# Mutating an antibody Fv against a FeoA-like domain

An arginine on a helix, with a phenylalanine one turn away, is the most distinctive feature of this binding site. The target was a FeoA-like domain-containing ferrous iron transporter protein from Deinococcales, possibly a single domain of it, and the binder was an antibody Fv. Nothing here was measured: every structure and outcome is a computed prediction.

Target sequence: MRTELSTIDLGQTVTLHGIHPAHPMRKRLFELGFIPGASIQVIRKAPLGDPVELVVGGTHFALRLQDMKQIWVHG

Starting binder: VH: EVQLVESGGGLVQPGGSLRLSCAASGFTISDSDIHWVRQAPGKGLEWVASIYPSRDSTYYADSVKGRFTISADTSKNTAYLQMNSLRAEDTAVYYCARTVYTPDYYSEYWGQGTLVTVSS VL: DIQMTQSPSSLSASVGDRVTITCRASQSIYNQLAWYQQKPGKAPKLLIYSASTLESGVPSRFSGSRSGTDFTLTISSLQPEDFATYYCQQDLDSQYTFGQGTKVEIK

A model of the two together, with the target as the first chain:
Amino acid sequence: MRTELSTIDLGQTVTLHGIHPAHPMRKRLFELGFIPGASIQVIRKAPLGDPVELVVGGTHFALRLQDMKQIWVHG
Amino acid sequence: EVQLVESGGGLVQPGGSLRLSCAASGFTISDSDIHWVRQAPGKGLEWVASIYPSRDSTYYADSVKGRFTISADTSKNTAYLQMNSLRAEDTAVYYCARTVYTPDYYSEYWGQGTLVTVSS
Amino acid sequence: DIQMTQSPSSLSASVGDRVTITCRASQSIYNQLAWYQQKPGKAPKLLIYSASTLESGVPSRFSGSRSGTDFTLTISSLQPEDFATYYCQQDLDSQYTFGQGTKVEIK
């Protein structure tokens, strides 16, 4: 079942399905390795819940929760 | 039944204005993304403008930026393309299209188009 | 600006032939490419999105593939109803770009 990356629990690994066309970071996320089929692990959230640390292709990223919306994944 | 019906096309002089309508039925327009795509007679497709309600954002092709405005009115379930400072090269059939982009579903619907002719 | 270069501009083929249309992006667009069919006097119809995913209701004789920035639409056995113009479209960003189109004529 596909869902938004922003709703995935800490410690889970999911596979990227797609990114909404109007996502403001869409092109940049593709350039950073957030491409269809990529494995994304949700590592931790900062104490205020934002940003969230992710691993994609062995590289760590920090994204704000708002920027994780409309990024669709499946497990 | 999902339908999109374009209207408001016609003959207009250079420098004039025209407002196209894209009336939606069978769905709520704010639940979708709406696009205008045009086709000059005998030519290919050219994207014109998009409105994305989920991001409260609009986008325009460089050829129309500053002259055209895309909008939507949820109370009338209708999207609009306001076209100002029209030029001969804006002559085309204008299609509106709806896209729905959910985690499990992608769909795309097109209207039948409305002709805009910009001529002296 | 992402430019889409489509080839050939037209082709003629017989019913039953395998037809191949190509589209090249001026930069990487990953798999973010759609293929459209348009018949005279009609609105475009989506055939393929994400480079290779067939839209619902589209016959399986249509397929799409990608090699780097080169994209191919293949019709494995051309049918009379496939007489149309075909367009590719990049959808990586919100500044969509169509190819120039390929007109497929039946001999």

Numbering is sequential along each chain, and residues without a heavy-chain or light-chain label belong to the target. At the start, the light chain met the helix at R26 and F30, while the heavy chain covered the H20–A22 loop, K69, Q70, W72 and R2.

## 1. Heavy-chain R55Y

Heavy-chain R55Y was predicted to bind about as well as the starting design, which remained the running best. In CDR-H2, the arginine had rested against A22 and hydrogen-bonded to Q70 and the K69 backbone. Tyrosine gave up those bonds but lay against H20, A22, H23, P24 and Q70. Broader packing apparently offset the lost polar contacts.

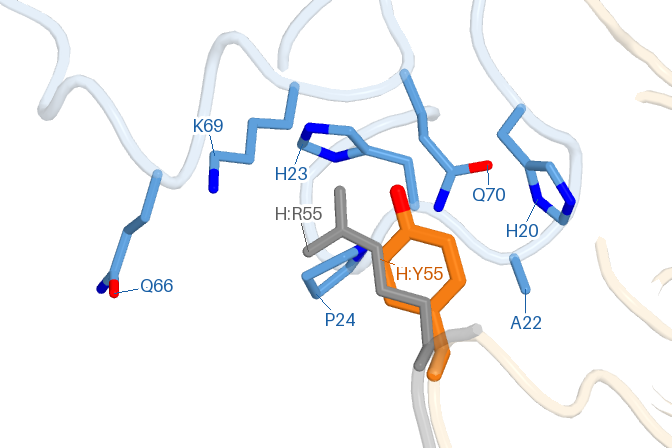
Heavy-chain R55Y near target H20, A22–P24, K69 and Q70, with the old side chain gray, the new one orange and target residues blue. Each close-up shows one of several predicted models, with close polar atoms joined by dashes; some don't hold up in repeat predictions, and the text doesn't count them.

## 2. Heavy-chain R55Y + light-chain Q32E

The mutant carrying heavy-chain R55Y + light-chain Q32E matched the running best in predicted binding and was not kept. The tyrosine behaved as before. In CDR-L1, glutamate replaced glutamine's hydrogen bond to R26 with a salt bridge and still packed against R26 and F30. The charges were complementary, but burying them costs hydration, which may explain the lack of gain.

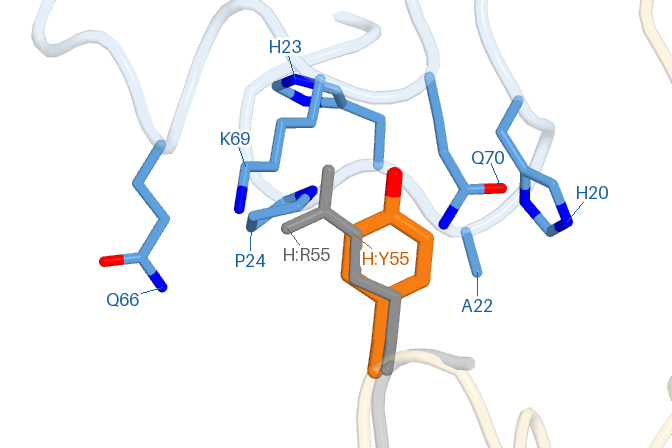
Heavy-chain R55Y beside target H20, A22–P24, K69 and Q70.

## 3. Heavy-chain D104G

When modelled, heavy-chain D104G looked like a downgrade and was dropped. This CDR-H3 aspartate had only grazed R2, and the mutant could not be placed reliably on the target. So faint a contact does not explain the loss, though glycine may have loosened the loop.

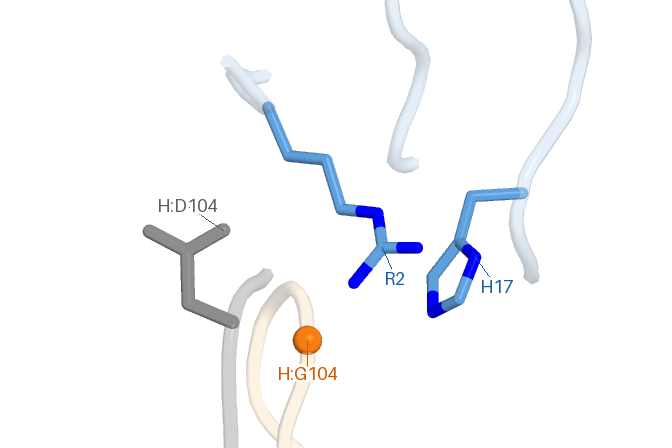
Heavy-chain D104G near target R2 and H17.

## 4. Heavy-chain D33L + light-chain Q32E

With heavy-chain D33L + light-chain Q32E, the binder was expected to outbind the running best, and both mutations were carried forward. In CDR-H1, leucine exchanged aspartate's hydrogen bond to H20 for packing against H20, P21 and A22, whose rings and methyl group suit a nonpolar partner. The glutamate again paired with R26.

Nearby, heavy-chain Y59 and R55 gained hydrogen bonds to the backbones of A22 and Q66, respectively, and heavy-chain Y101 reached I19. Heavy-chain S54 lost its bond to Q70, and heavy-chain R55 left A22. The glutamate had shown no benefit in mutant 2, which hints at the leucine, but that mutation was never tested alone.

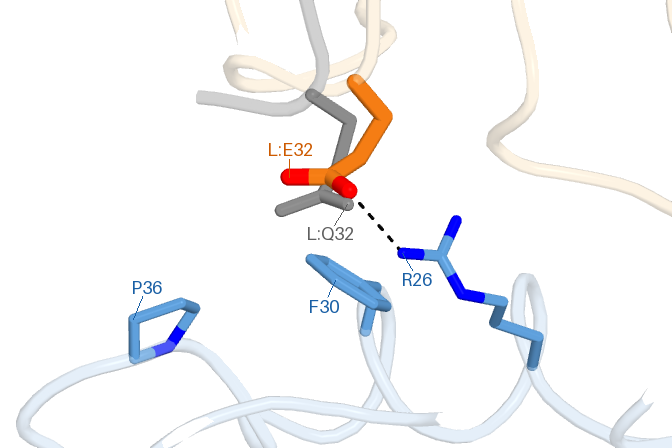
Light-chain Q32E beside target R26, F30 and P36.

## 5. Heavy-chain Y52F + light-chain D93Y

Heavy-chain Y52F + light-chain D93Y gave far worse predicted binding than the running best and was discarded. The CDR-H2 tyrosine had contacted H20, A22 and Q70, hydrogen-bonding to the last, and the CDR-L3 aspartate had lain against K27. Together the mutations removed a hydroxyl and put a bulky ring in place of an acid beside a lysine. With no dependable model of the complex, their effects could not be separated.

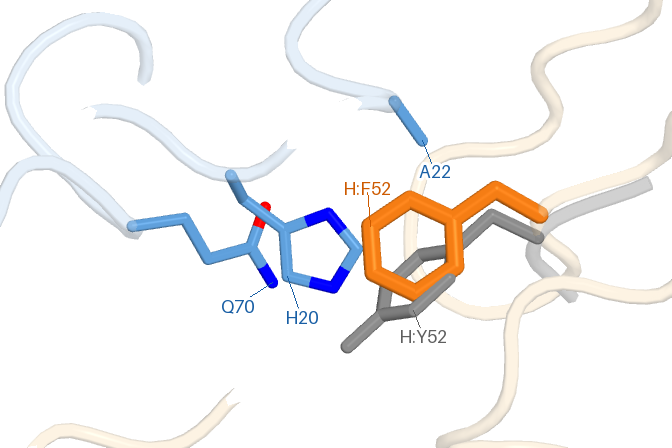
Heavy-chain Y52F near target H20, A22 and Q70.

## 6. Heavy-chain D104E + light-chain E32D

The mutant carrying heavy-chain D104E + light-chain E32D fell far short of the running best in predicted binding and was set aside. It lengthened the acid that brushed R2 and shortened the one that met R26 and F30. No convincing binding mode emerged, so the cause was unclear, but preserving charge was evidently not enough.

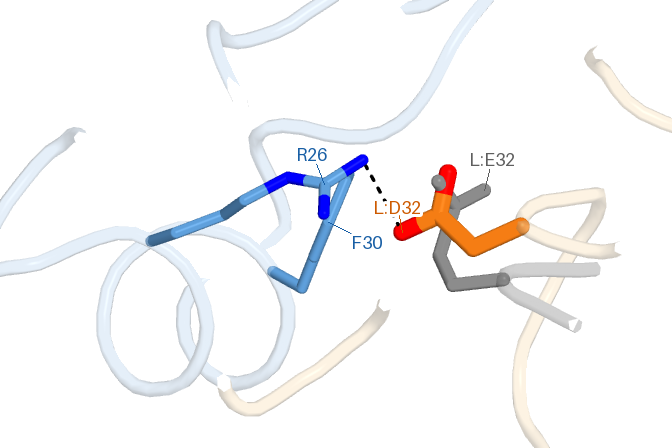
Light-chain E32D near target R26 and F30.

## 7. Heavy-chain Y52A + light-chain S94N

Checked computationally, heavy-chain Y52A + light-chain S94N looked like an upgrade and became the running best. Alanine surrendered the tyrosine's contacts and only skimmed A22. In CDR-L3, serine had scarcely reached P21 and H23, whereas asparagine hydrogen-bonded to the backbone of both. Its longer amide side chain plausibly anchored the loop, although removing the ring may also have helped. The heavy-chain tyrosine was dispensable, at least in this pairing.

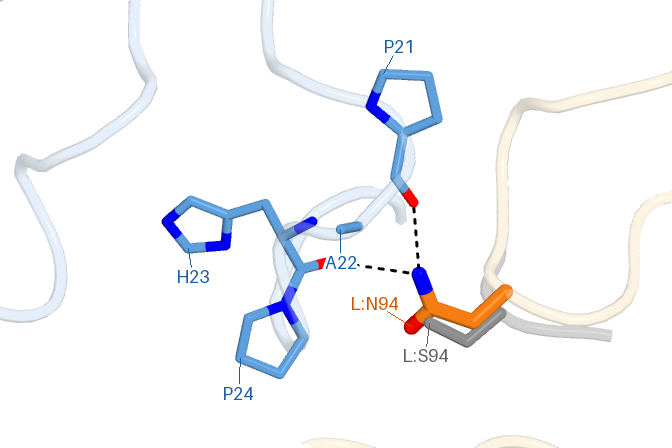
Light-chain S94N beside target P21, A22, H23 and P24.

## 8. Light-chain E32L + D91S

With light-chain E32L + D91S, the binder was expected to bind far more weakly than the running best, so neither mutation was kept. Both acids had formed salt bridges with R26. Leucine packed against F30 and P36 instead, and serine, in CDR-L3, retained only the hydrogen bond from its own backbone to R26.

Light-chain Y30 gained contact with E31, but heavy-chain L33 left A22, and hydrogen bonds from heavy-chain P103 to R2 and light-chain Q27 to K27 disappeared. Depriving the target arginine of both counter-charges was a likely cause.

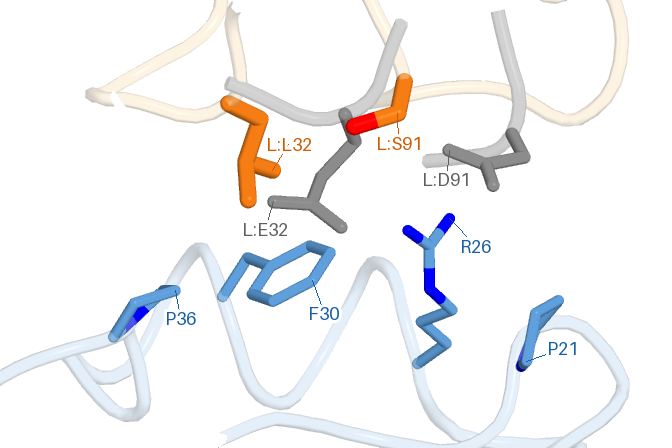
Light-chain E32L + D91S around target P21, R26, F30 and P36.

## 9. Heavy-chain R55Y

This time heavy-chain R55Y was predicted to bind better than the running best, and it was adopted. The arginine had been touching P24 and Q70 and hydrogen-bonding to Q70. Tyrosine packed along A22, H23 and P24 and bonded to the K69 backbone, while heavy-chain S54 recovered its bond to Q70.

Unlike in mutant 1, the tyrosine supplied both packing and a hydrogen bond. The intervening mutations, perhaps the space opened by heavy-chain Y52A, may have let it settle differently.

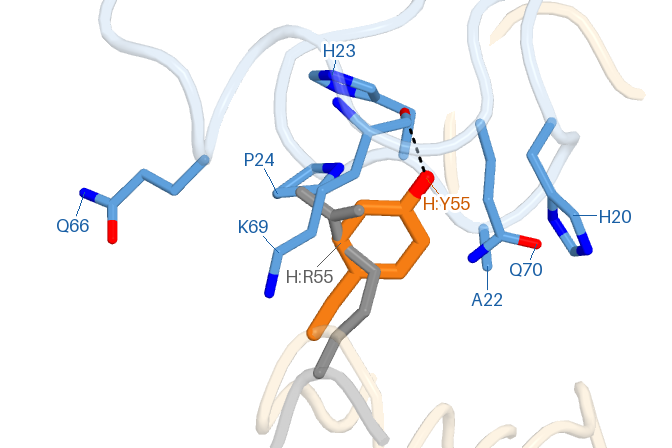
Heavy-chain R55Y beside target A22–P24, K69 and Q70.

## 10. Light-chain D93E + Y96W

The mutant carrying light-chain D93E + Y96W greatly underperformed the running best in predicted binding and was dropped. Glutamate added a salt bridge to the existing contact with K27. The CDR-L3 tyrosine, however, had packed against P21 and hydrogen-bonded to its backbone, and tryptophan made no lasting contact. Heavy-chain S54, Y55 and Y59 also lost their hydrogen bonds. The larger ring may have unseated the target loop, outweighing any benefit from the new ion pair.

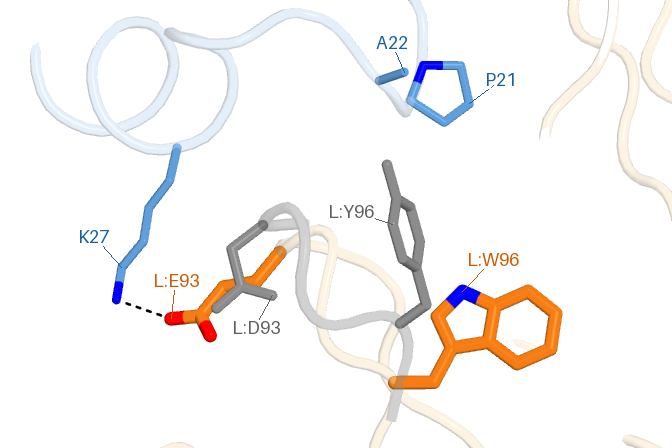
Light-chain D93E + Y96W near target P21, A22 and K27.

## 11. Heavy-chain Y55M + light-chain E32D

In the model, heavy-chain Y55M + light-chain E32D looked like a downgrade, and the running best stood. Methionine touched H20, A22, H23 and Q70 but lost P24 and the bond to K69. Aspartate kept the R26 salt bridge and the F30 contact, yet no longer packed against R26.

Heavy-chain Y59 gained packing on A22, while heavy-chain S54 lost Q70 and heavy-chain Y101 lost G18 and W72. Either the missing hydroxyl or the shorter acid could have contributed.

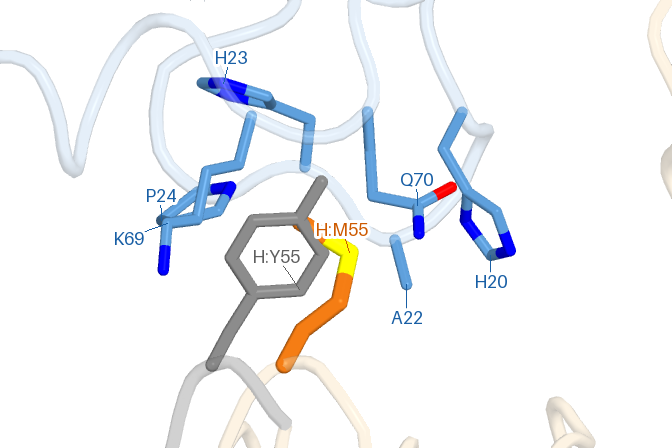
Heavy-chain Y55M beside target H20, A22–P24, K69 and Q70.

## 12. Heavy-chain Y55R + light-chain N94D

With heavy-chain Y55R + light-chain N94D, predicted binding dropped far below that of the running best, and both were discarded. Arginine hydrogen-bonded to Q70 and the Q66 and K69 backbones but abandoned A22 and H23. Aspartate lost asparagine's bonds to P21 and H23, probably because a carboxylate cannot donate hydrogen bonds to backbone carbonyls. The bonds from heavy-chain S54 to Q70 and light-chain Q27 to K27 also vanished.

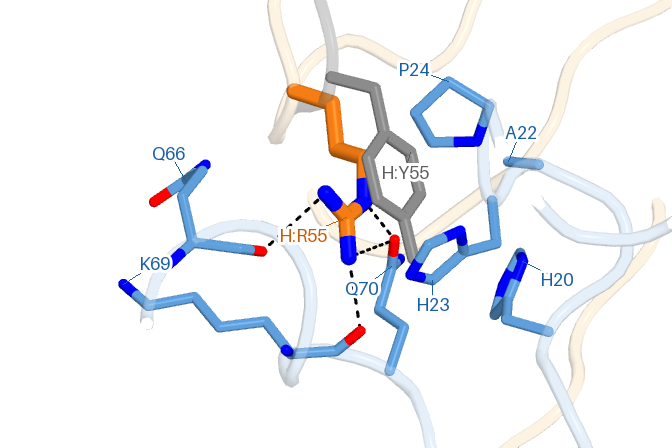
Heavy-chain Y55R beside target A22–P24, Q66, K69 and Q70.

## 13. Light-chain Y96V

Light-chain Y96V was predicted to bind far worse than the running best and was not kept. No trustworthy complex was obtained. Valine lacks both the ring that lay against P21 and the hydroxyl suited to bonding with its backbone. This single mutation showed that the position mattered and, with mutant 10, suggested a specific need for tyrosine.

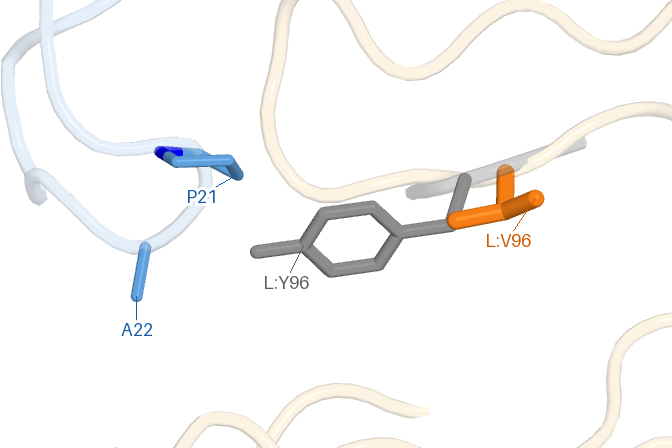
Light-chain Y96V near target P21 and A22.

## 14. Heavy-chain Y55R + light-chain N94S

The mutant carrying heavy-chain Y55R + light-chain N94S, both original residues, trailed the running best badly in predicted binding and was set aside. Arginine contacted P24 and bonded to Q70, losing A22, H23 and K69. Serine merely brushed P21–H23, and heavy-chain S54 again lost Q70. As in mutant 12, both changes probably loosened the hold on the same target loop.

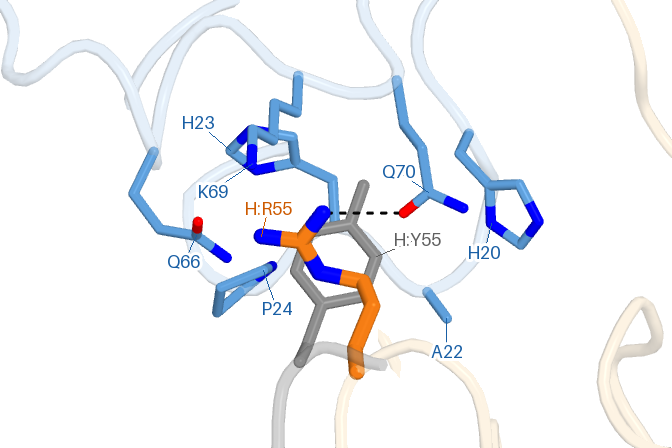
Heavy-chain Y55R near target A22–P24, K69 and Q70.

## 15. Heavy-chain S57T + light-chain L92R

When modelled, heavy-chain S57T + light-chain L92R looked like a severe downgrade and was dropped. The CDR-H2 serine had hardly touched P24, whereas the CDR-L3 leucine had packed against K27 and F30. A positive charge beside R26 and K27 could be repulsive, but no reliable complex was found, and the threonine's part remained unknown.

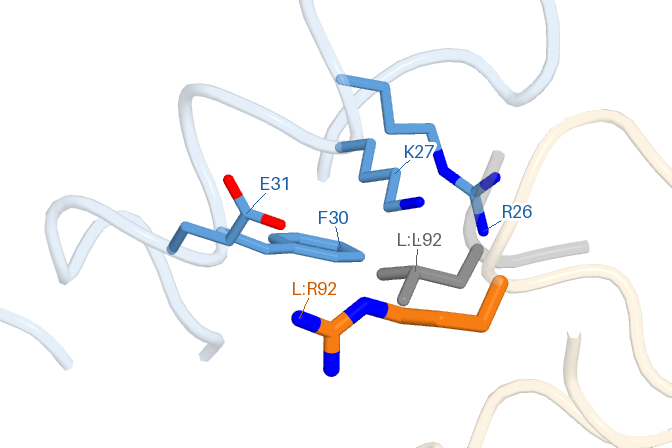
Light-chain L92R near target R26, K27, F30 and E31.

## The best design and what the target wants

Mutant 9 was the best overall, carrying heavy-chain D33L + Y52A + R55Y and light-chain Q32E + S94N. It was predicted to bind far better than the start, with moderate confidence in the modelled interface.

Final binder: VH: EVQLVESGGGLVQPGGSLRLSCAASGFTISDSLIHWVRQAPGKGLEWVASIAPSYDSTYYADSVKGRFTISADTSKNTAYLQMNSLRAEDTAVYYCARTVYTPDYYSEYWGQGTLVTVSS VL: DIQMTQSPSSLSASVGDRVTITCRASQSIYNELAWYQQKPGKAPKLLIYSASTLESGVPSRFSGSRSGTDFTLTISSLQPEDFATYYCQQDLDNQYTFGQGTKVEIK

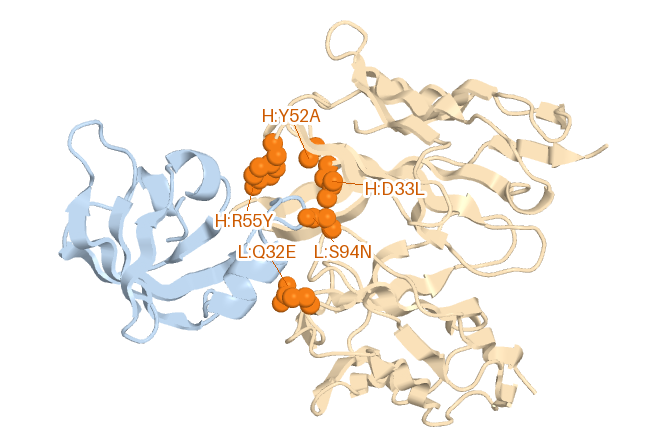
The final complex, with the target pale blue, the binder pale orange and side chains that differ from the start as orange spheres.

On the H20–P24 loop, the predictions favor close packing combined with hydrogen bonds to the target backbone. Leucine at heavy-chain 33 and tyrosine at heavy-chain 55 supplied packing, with a small residue accepted at heavy-chain 52. Asparagine at light-chain 94 and tyrosines at light-chain 96 and heavy-chain 59 supplied the bonds. Alongside them, heavy-chain Y101 and P103 covered W72, and heavy-chain S54 bonded to Q70.

On the helix, the predictions favor glutamate at light-chain 32 and aspartate at light-chain 91 around R26, with light-chain Y30 and L92 against F30. They disfavor replacing light-chain Y96 with valine or putting glycine at heavy-chain 104. On the weaker evidence of paired mutations, they also disfavor removing both acids around R26, shortening light-chain E32, placing arginine at light-chain 92, enlarging light-chain Y96, or giving up the amide at light-chain 94.